Target: lipopolysaccharide transport periplasmic protein LptA from Rhodobacterales, possibly a single domain of it: MSLTRAILTITALGLATPLAAQQEQPFSTFQHNPEQPLEIVSDRLGVSQVAQTAEFIGNVEAQQGRLTLRADRMLVTYDGDNGEIERVQATGNVFLTSGTEAAEGAEADYNVSTGFLTMRGDVLLTQGQNALSSEEMRIDLSTGTGEFTGRVRTVFVPTEQQ

Starting minibinder: GDVTVNIDIDDYDIEPGESVEVEITYKLEDPDDILWIDFNKPSDDYFYGIDPKLITPGSVGTHTLTITITRKEDN

All structures and effects reported here were computed by prediction, and none was measured.

## Mutant 1: Pro31His

Predicted binding after Pro31His was essentially unchanged, and the edit was not kept. In this binder loop, proline had only grazed the target's Val50, whereas histidine packed against it. The pose also shifted, bringing binder Pro52 against target Leu38, Ile40 and Tyr78. In exchange, binder Tyr26 and His63 lost their hydrogen bonds to target Gln49, and binder Lys41 lost its salt bridge to target Asp43. The gains and losses may have cancelled.

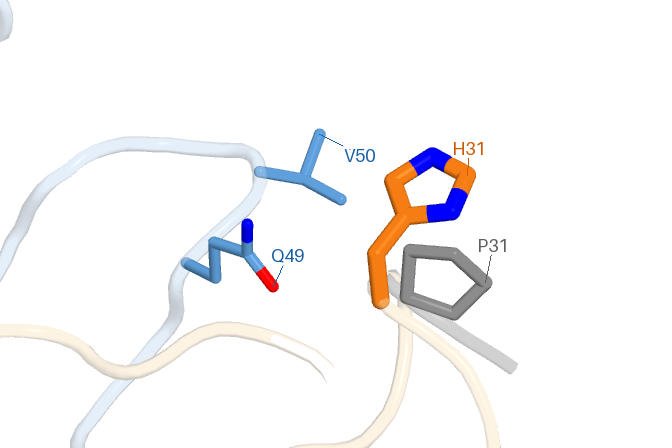
Pro31His near target Gln49 and Val50, with the old side chain in gray, the new one in orange and target residues in blue. Dashes in these pictures mark polar contacts in a single prediction; the text follows the consensus of the predictions, so the two can differ.

## Mutant 2: Lys41His

In terms of predicted binding, Lys41His was neither a gain nor a loss, so the starting design stayed. The loop lysine had formed a salt bridge with target Asp43, while the shorter, mostly neutral histidine found no lasting partner. At target Gln49, binder Thr56 gained a backbone hydrogen bond and binder His63 lost contact. The salt bridge appeared dispensable, as ion pairs exposed to water often are.

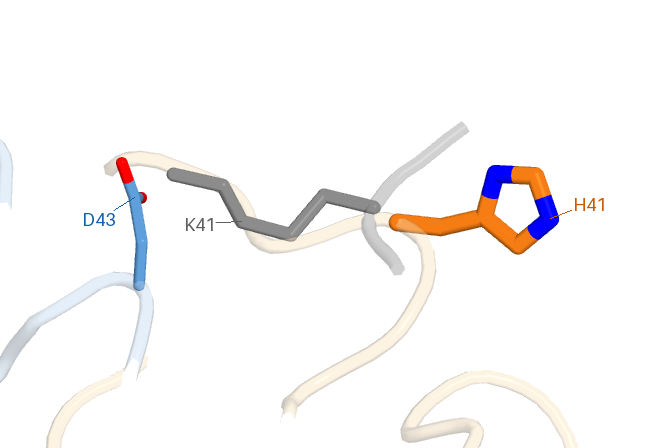
Lys41His beside target Asp43.

## Mutant 3: Gly49Ile

With Gly49Ile, the modelled complex seemed more tightly bound, and this mutant became the best design so far. Glycine, in the binder's fourth strand, had scarcely reached target Glu39, but isoleucine packed against it. The added side chain probably helped by covering more of the target. Isoleucine also favors strand geometry far more than glycine does, which may have steadied this part of the binder.

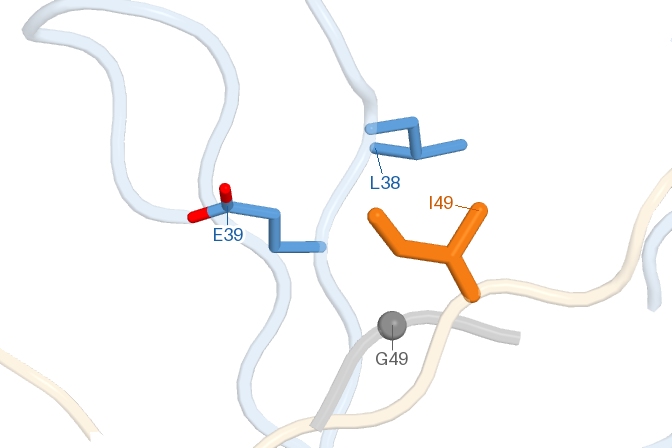
Gly49Ile near target Leu38 and Glu39, with the old binder overlaid on the new pose.

## Mutant 4: Tyr26Phe and Phe39Gly

Tyr26Phe with Phe39Gly gave a large loss in predicted affinity, and both were discarded. Without its hydroxyl, position 26 in the binder's second strand could no longer hydrogen bond to target Gln49. In the third strand, Phe39 had paired its backbone with target Asp43 and packed on target Leu45, and glycine kept neither interaction. Binder Tyr48 also came off target Val41. A missing polar anchor and a more flexible pairing strand were both plausible causes, but this mutant could not separate them.

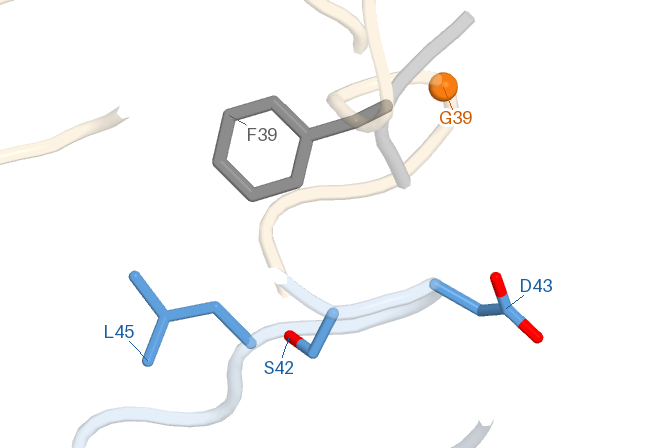
Phe39Gly with target Ser42, Asp43 and Leu45.

## Mutant 5: Asp32Ser

With Asp32Ser, the binder's predicted hold on the target stayed about the same, and the edit was set aside. Aspartate and serine alike only brushed target Val50 from this binder loop. Removing the negative charge apparently mattered little at a position so peripheral to the interface.

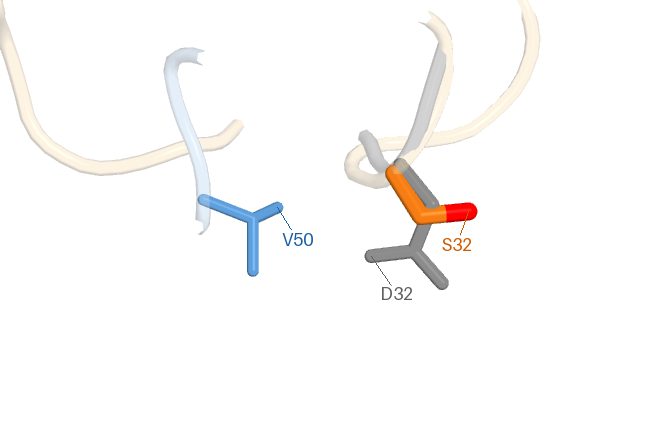
Asp32Ser near target Val50.

## Mutant 6: Ile55Asn and Pro57Asn

Predicted binding after Ile55Asn and Pro57Asn improved, and both loop edits were carried forward. Binder Ile55 had packed on target Gln52 and Tyr78, whereas Asn55 made hydrogen bonds involving the backbone with target Gln49 and Gln52. Binder Pro57 had lain just within reach of those glutamines, and Asn57 made no consistent contact. Asparagine tolerates unusual backbone angles, so the loop may have settled better against this polar patch. Neither edit could be credited alone.

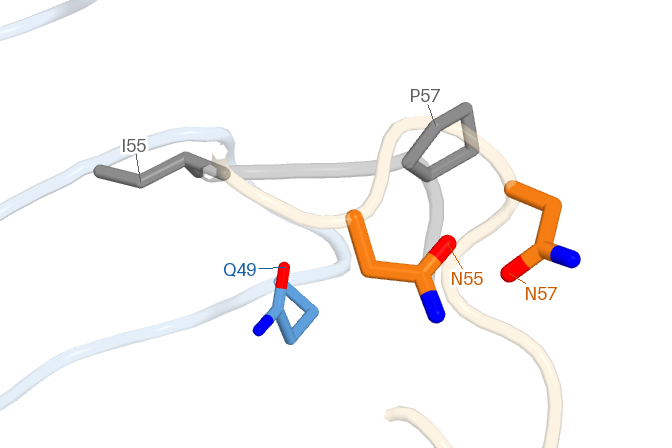
Ile55Asn and Pro57Asn near target Gln49, with the old binder overlaid on the new pose.

## Mutant 7: Leu54Ala

For predicted binding, Leu54Ala was a step backward from the best design so far and was dropped. From the same binder loop, leucine had packed against target Gln52 and Tyr78. Alanine's methyl group reached neither, suggesting that this position needed a larger nonpolar side chain to span the gap.

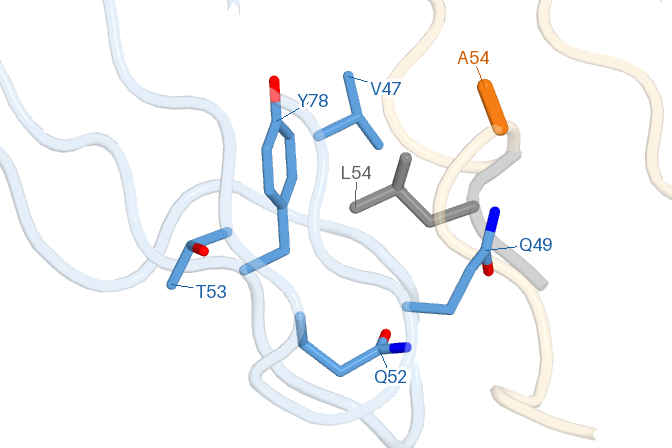
Leu54Ala among target Val47, Gln49, Gln52, Thr53 and Tyr78.

## Mutant 8: Asp51Leu

With Asp51Leu, the complex was predicted to be more tightly bound, making this the best design so far. The aspartate, in the loop after the binder's fourth strand, had no stable contact with the target. Leucine packed on target Phe56, an aromatic surface that likely suited a hydrocarbon better than a carboxylate, which is costly to strip of water. Nearby, binder Lys41 came to rest on target Val41, and binder Tyr48 gained packing and a hydrogen bond with target Glu61.

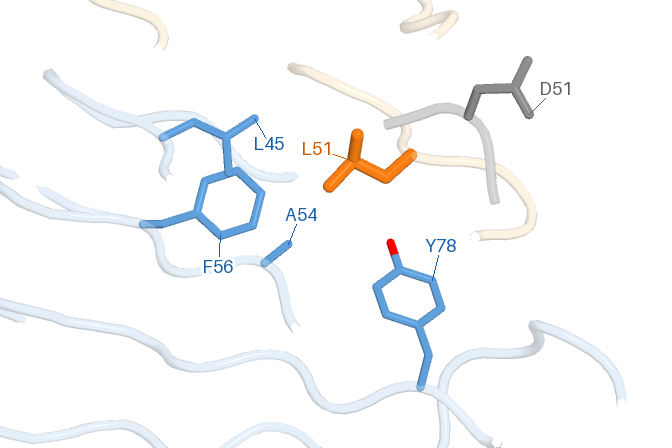
Asp51Leu with target Leu45, Ala54, Phe56 and Tyr78.

## Mutant 9: Tyr48Phe and Lys53Gln

Tyr48Phe with Lys53Gln left predicted affinity about level, and neither was adopted. In the binder's fourth strand, Phe48 preserved the tyrosine's packing on target Glu39, Ile40, Val41, Glu61 and Gln63, but gave up its hydrogen bonds to the last two. In the following loop, Lys53 had packed on target Gly83 and Glu84 and formed a salt bridge with the latter, while Gln53 only skimmed target Tyr78. Unless the edits offset each other, these polar interactions contributed little.

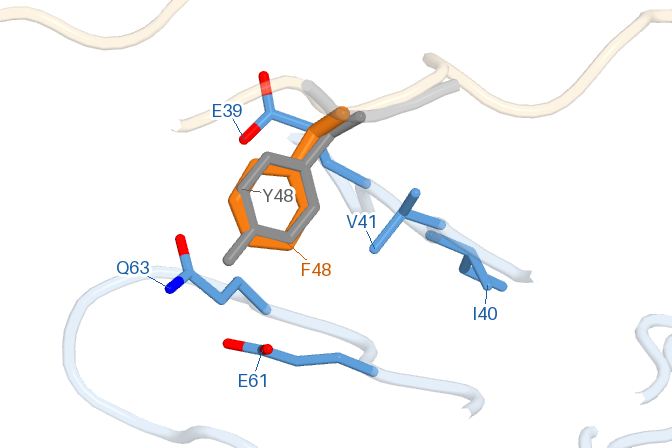
Tyr48Phe against target Glu39, Ile40, Val41, Glu61 and Gln63.

## Mutant 10: Trp36Asp

With Trp36Asp, the binder's modelled grip loosened, and tryptophan was retained. From the binder's third strand, its broad ring had covered target Arg44, Leu45, Gly46 and Ile57. Aspartate offered only a salt bridge to that arginine. Target Val47 also traded contact with binder Leu54 for binder Ile34. One ion pair apparently could not replace a flat side chain lying over the space left open by the target's glycine.

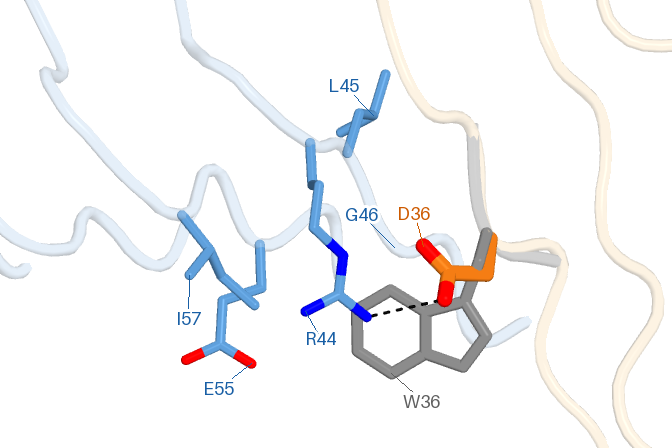
Trp36Asp with target Arg44, Leu45, Gly46, Glu55 and Ile57.

## Mutant 11: Asp38Arg

Predicted binding after Asp38Arg was reduced, and the edit was rejected. Binder Asp38, also in the third strand, had packed on target Arg44 and formed a salt bridge with it. The new arginine still touched that residue but put two positive charges close together, and binder Trp36 lost its contact there too. Replacing attraction with repulsion was the likely cause.

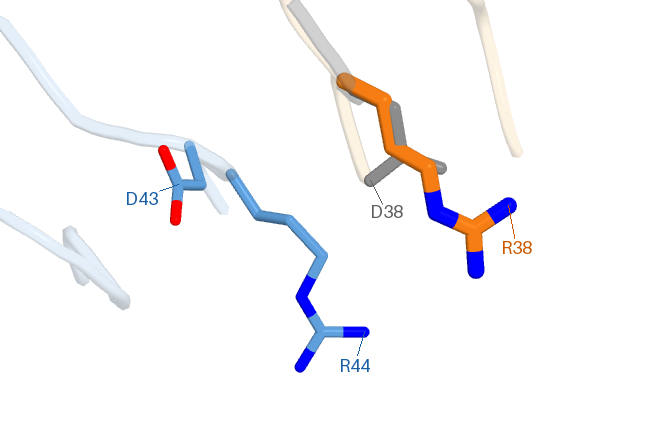
Asp38Arg beside target Asp43 and Arg44.

## Mutant 12: Lys41Tyr

In predicted binding, Lys41Tyr was an improvement over the best design so far and was carried forward. By this point the loop lysine only packed on target Val41. Tyrosine packed on both Val41 and Ser42 of the target and hydrogen bonded to the serine's backbone. Binder Phe39 gained contact with target Arg44, and binder Ile49 with target Ile40 and Phe56. Binder Trp36 left target Leu45, and binder Tyr48 left target Ile40 and Val41. Since histidine had brought no benefit in the starting design, tyrosine's longer reach and hydroxyl may have mattered more than simply having a ring.

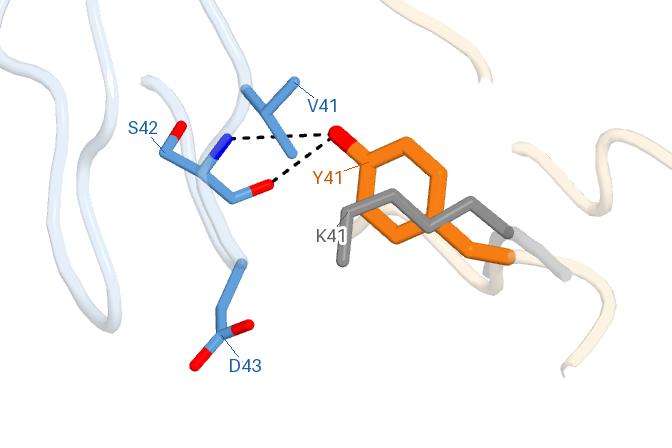
Lys41Tyr with target Val41, Ser42 and Asp43.

## Mutant 13: Leu51Met

With Leu51Met, the modelled complex seemed more loosely bound, so leucine stayed. In the best design so far, this loop residue sat among target Leu38, Ile40, Phe56, Val76, Tyr78 and Ile85, its backbone hydrogen bonded to that of Leu38. Methionine kept only the contact with Phe56. Binder Ile49 also lost its packing on target Ile40 and Phe56, and binder Asn55 its hydrogen bond to target Gln52. Hydrophobicity alone seemed insufficient, and branched leucine probably fitted the pocket better than the flexible, linear methionine.

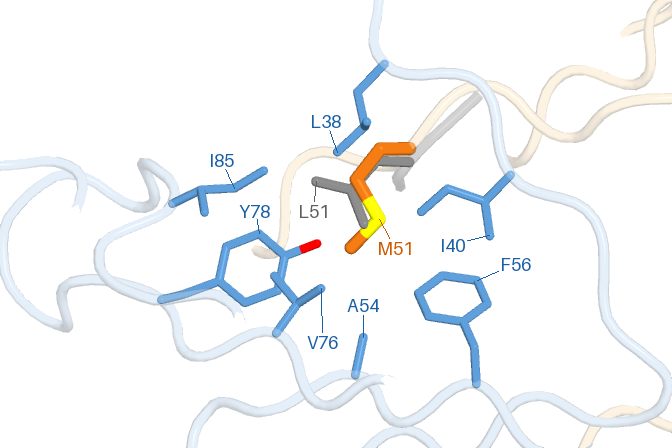
Leu51Met among target Leu38, Ile40, Ala54, Phe56, Val76, Tyr78 and Ile85.

## Mutant 14: Tyr48Arg

Tyr48Arg brought a loss in predicted affinity and was not kept. Arginine preserved this strand position's packing on target Glu39, and added contact with target Val41 and a salt bridge to target Glu61. Binder Lys53 also reached target Gly83. However, binder Ile49 came away from target Ile40 and Phe56. Given that phenylalanine had been tolerated earlier, a large aromatic ring may have supported the neighboring hydrophobic packing better than a flexible, charged chain.

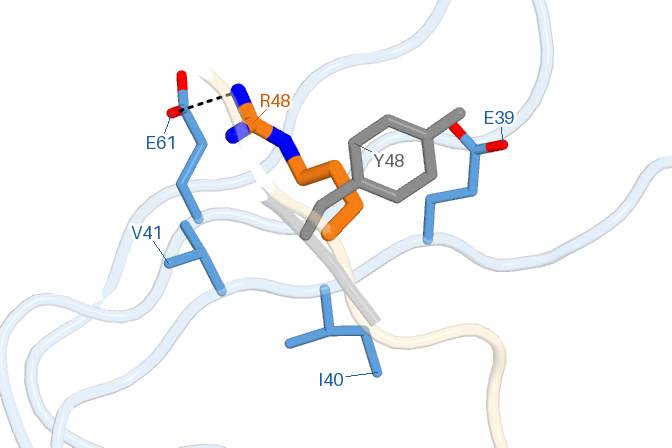
Tyr48Arg with target Glu39, Ile40, Val41 and Glu61.

## Mutant 15: Pro31Ala

With Pro31Ala, the predicted hold on the target was much as before, and proline remained. The loop proline had by now come to pack on target Val50, which alanine hardly touched. Together with the earlier histidine result, this suggested that neither that contact nor proline's rigidity was important.

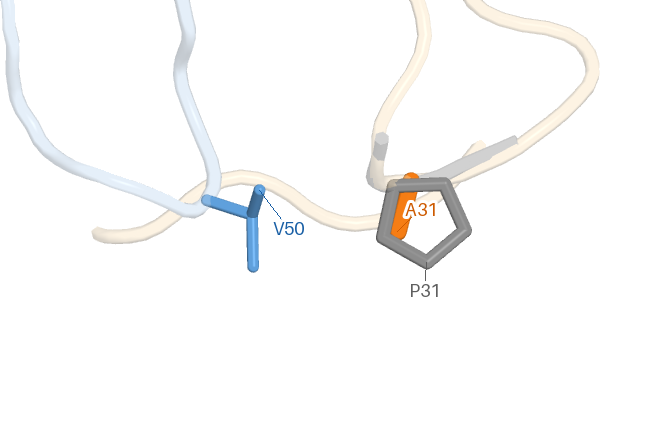
Pro31Ala near target Val50.

## Mutant 16: Pro52Leu

Binding after Pro52Leu was predicted to weaken, and the edit was discarded. Leucine kept this loop position's backbone hydrogen bond with target Tyr78 and added packing on target Leu45 and Tyr78. Yet binder Phe39 lost contact with target Arg44, and binder Ile49 with target Ile40 and Phe56. Proline may have fixed the loop in a useful shape beside binder Leu51, or the extra bulk may have displaced the neighboring strands.

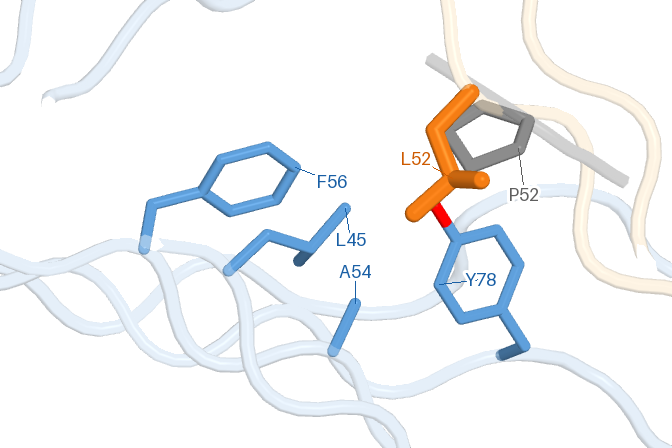
Pro52Leu with target Leu45, Ala54, Phe56 and Tyr78.

## Mutant 17: Tyr26Met

For predicted binding, Tyr26Met was a large step backward and was rejected. The second-strand tyrosine had hydrogen bonded to target Gln49, whereas methionine made no persistent target contact. Binder Leu65 gained packing on target Val47, but binder Ile34 left target Ser48, and binder Ile49 again left target Ile40 and Phe56. This single edit showed that position 26 mattered in its own right. The hydrogen bond may not have been the whole reason, since the shifted Pro31His pose had lost it without a net cost. The ring may also have braced the binder's sheet.

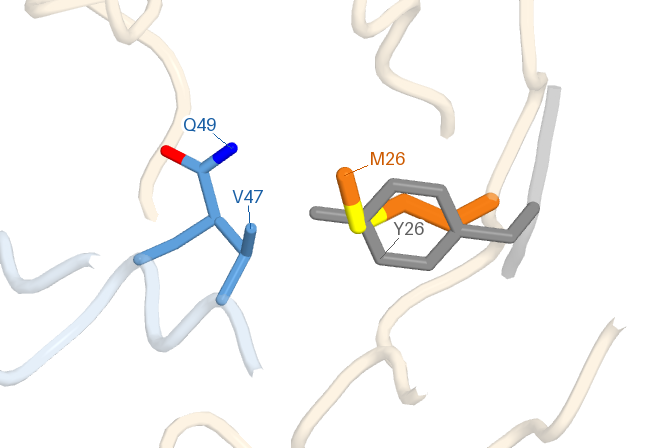
Tyr26Met near target Val47 and Gln49.

## Mutant 18: Phe47Ile and Tyr48His

With Phe47Ile and Tyr48His, the complex was predicted to be more loosely bound, and neither fourth-strand edit was kept. Position 47 made only glancing contact with target Val41 before and after. His48 still packed on target Glu39, reached target Val41 and Gln63, and hydrogen bonded to the glutamine. Binder Trp36, Ile50 and Lys53 picked up contacts too, but binder Phe39 left target Arg44, and binder Ile49 left target Ile40 and Phe56. The local contacts did not explain the decline, and it could not be assigned to either edit.

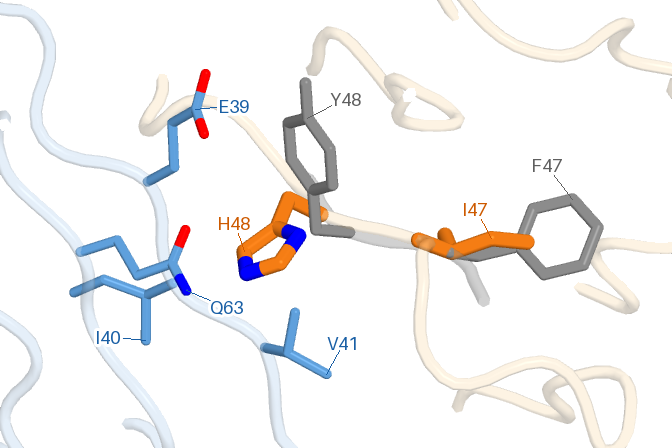
Phe47Ile and Tyr48His with target Glu39, Ile40, Val41 and Gln63.

## What the predictions favored

The best design overall was mutant 12, carrying Lys41Tyr, Gly49Ile, Asp51Leu, Ile55Asn and Pro57Asn. It had a confidently modelled interface and far better predicted binding than the start.

Final sequence: GDVTVNIDIDDYDIEPGESVEVEITYKLEDPDDILWIDFNYPSDDYFYIILPKLNTNGSVGTHTLTITITRKEDN

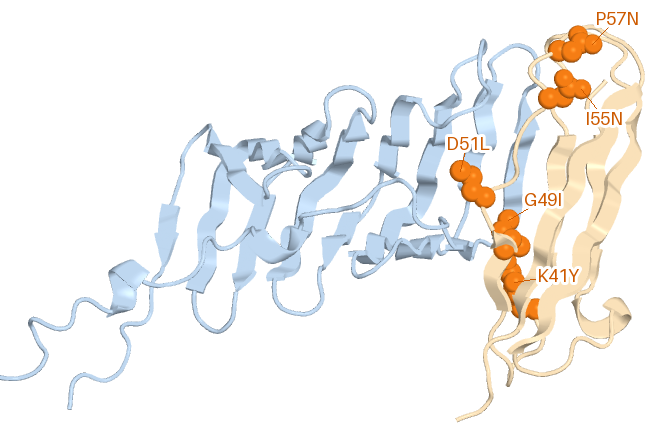
The final complex, with the target in pale blue, the binder in pale orange and side chains that differ from the start as orange spheres.

The predictions favored a binder that paired backbones with the target's exposed strand edge. Binder Leu35, Ile37 and Phe39 paired with target Val47, Leu45 and Asp43, while binder Ile49 and Leu51 paired with target Ile40 and Leu38.

Branched hydrophobic side chains suited the target's nonpolar patch: binder Ile49 on Ile40 and Phe56, Leu51 in the pocket around Phe56, and Leu54 against Tyr78, with proline preferred at 52. Along the paired strand, the models favored a broad ring at binder position 36 over target Gly46 and an acid at 38 facing target Arg44. Tyrosines at binder positions 26 and 41 combined bulk with hydrogen bonds to target Gln49 and the Ser42 backbone. A large aromatic suited position 48, and asparagines at 55 and 57 helped as a pair. Positions 31 and 32 tolerated the changes tried.

The predictions argued against shrinking binder Trp36 or Leu54, replacing Tyr26, putting aspartate or methionine at 51, and placing a positive charge opposite target Arg44. New salt bridges did not make up for lost packing, and added contacts brought no gain in mutants where binder Ile49 came away from the target's hydrophobic patch.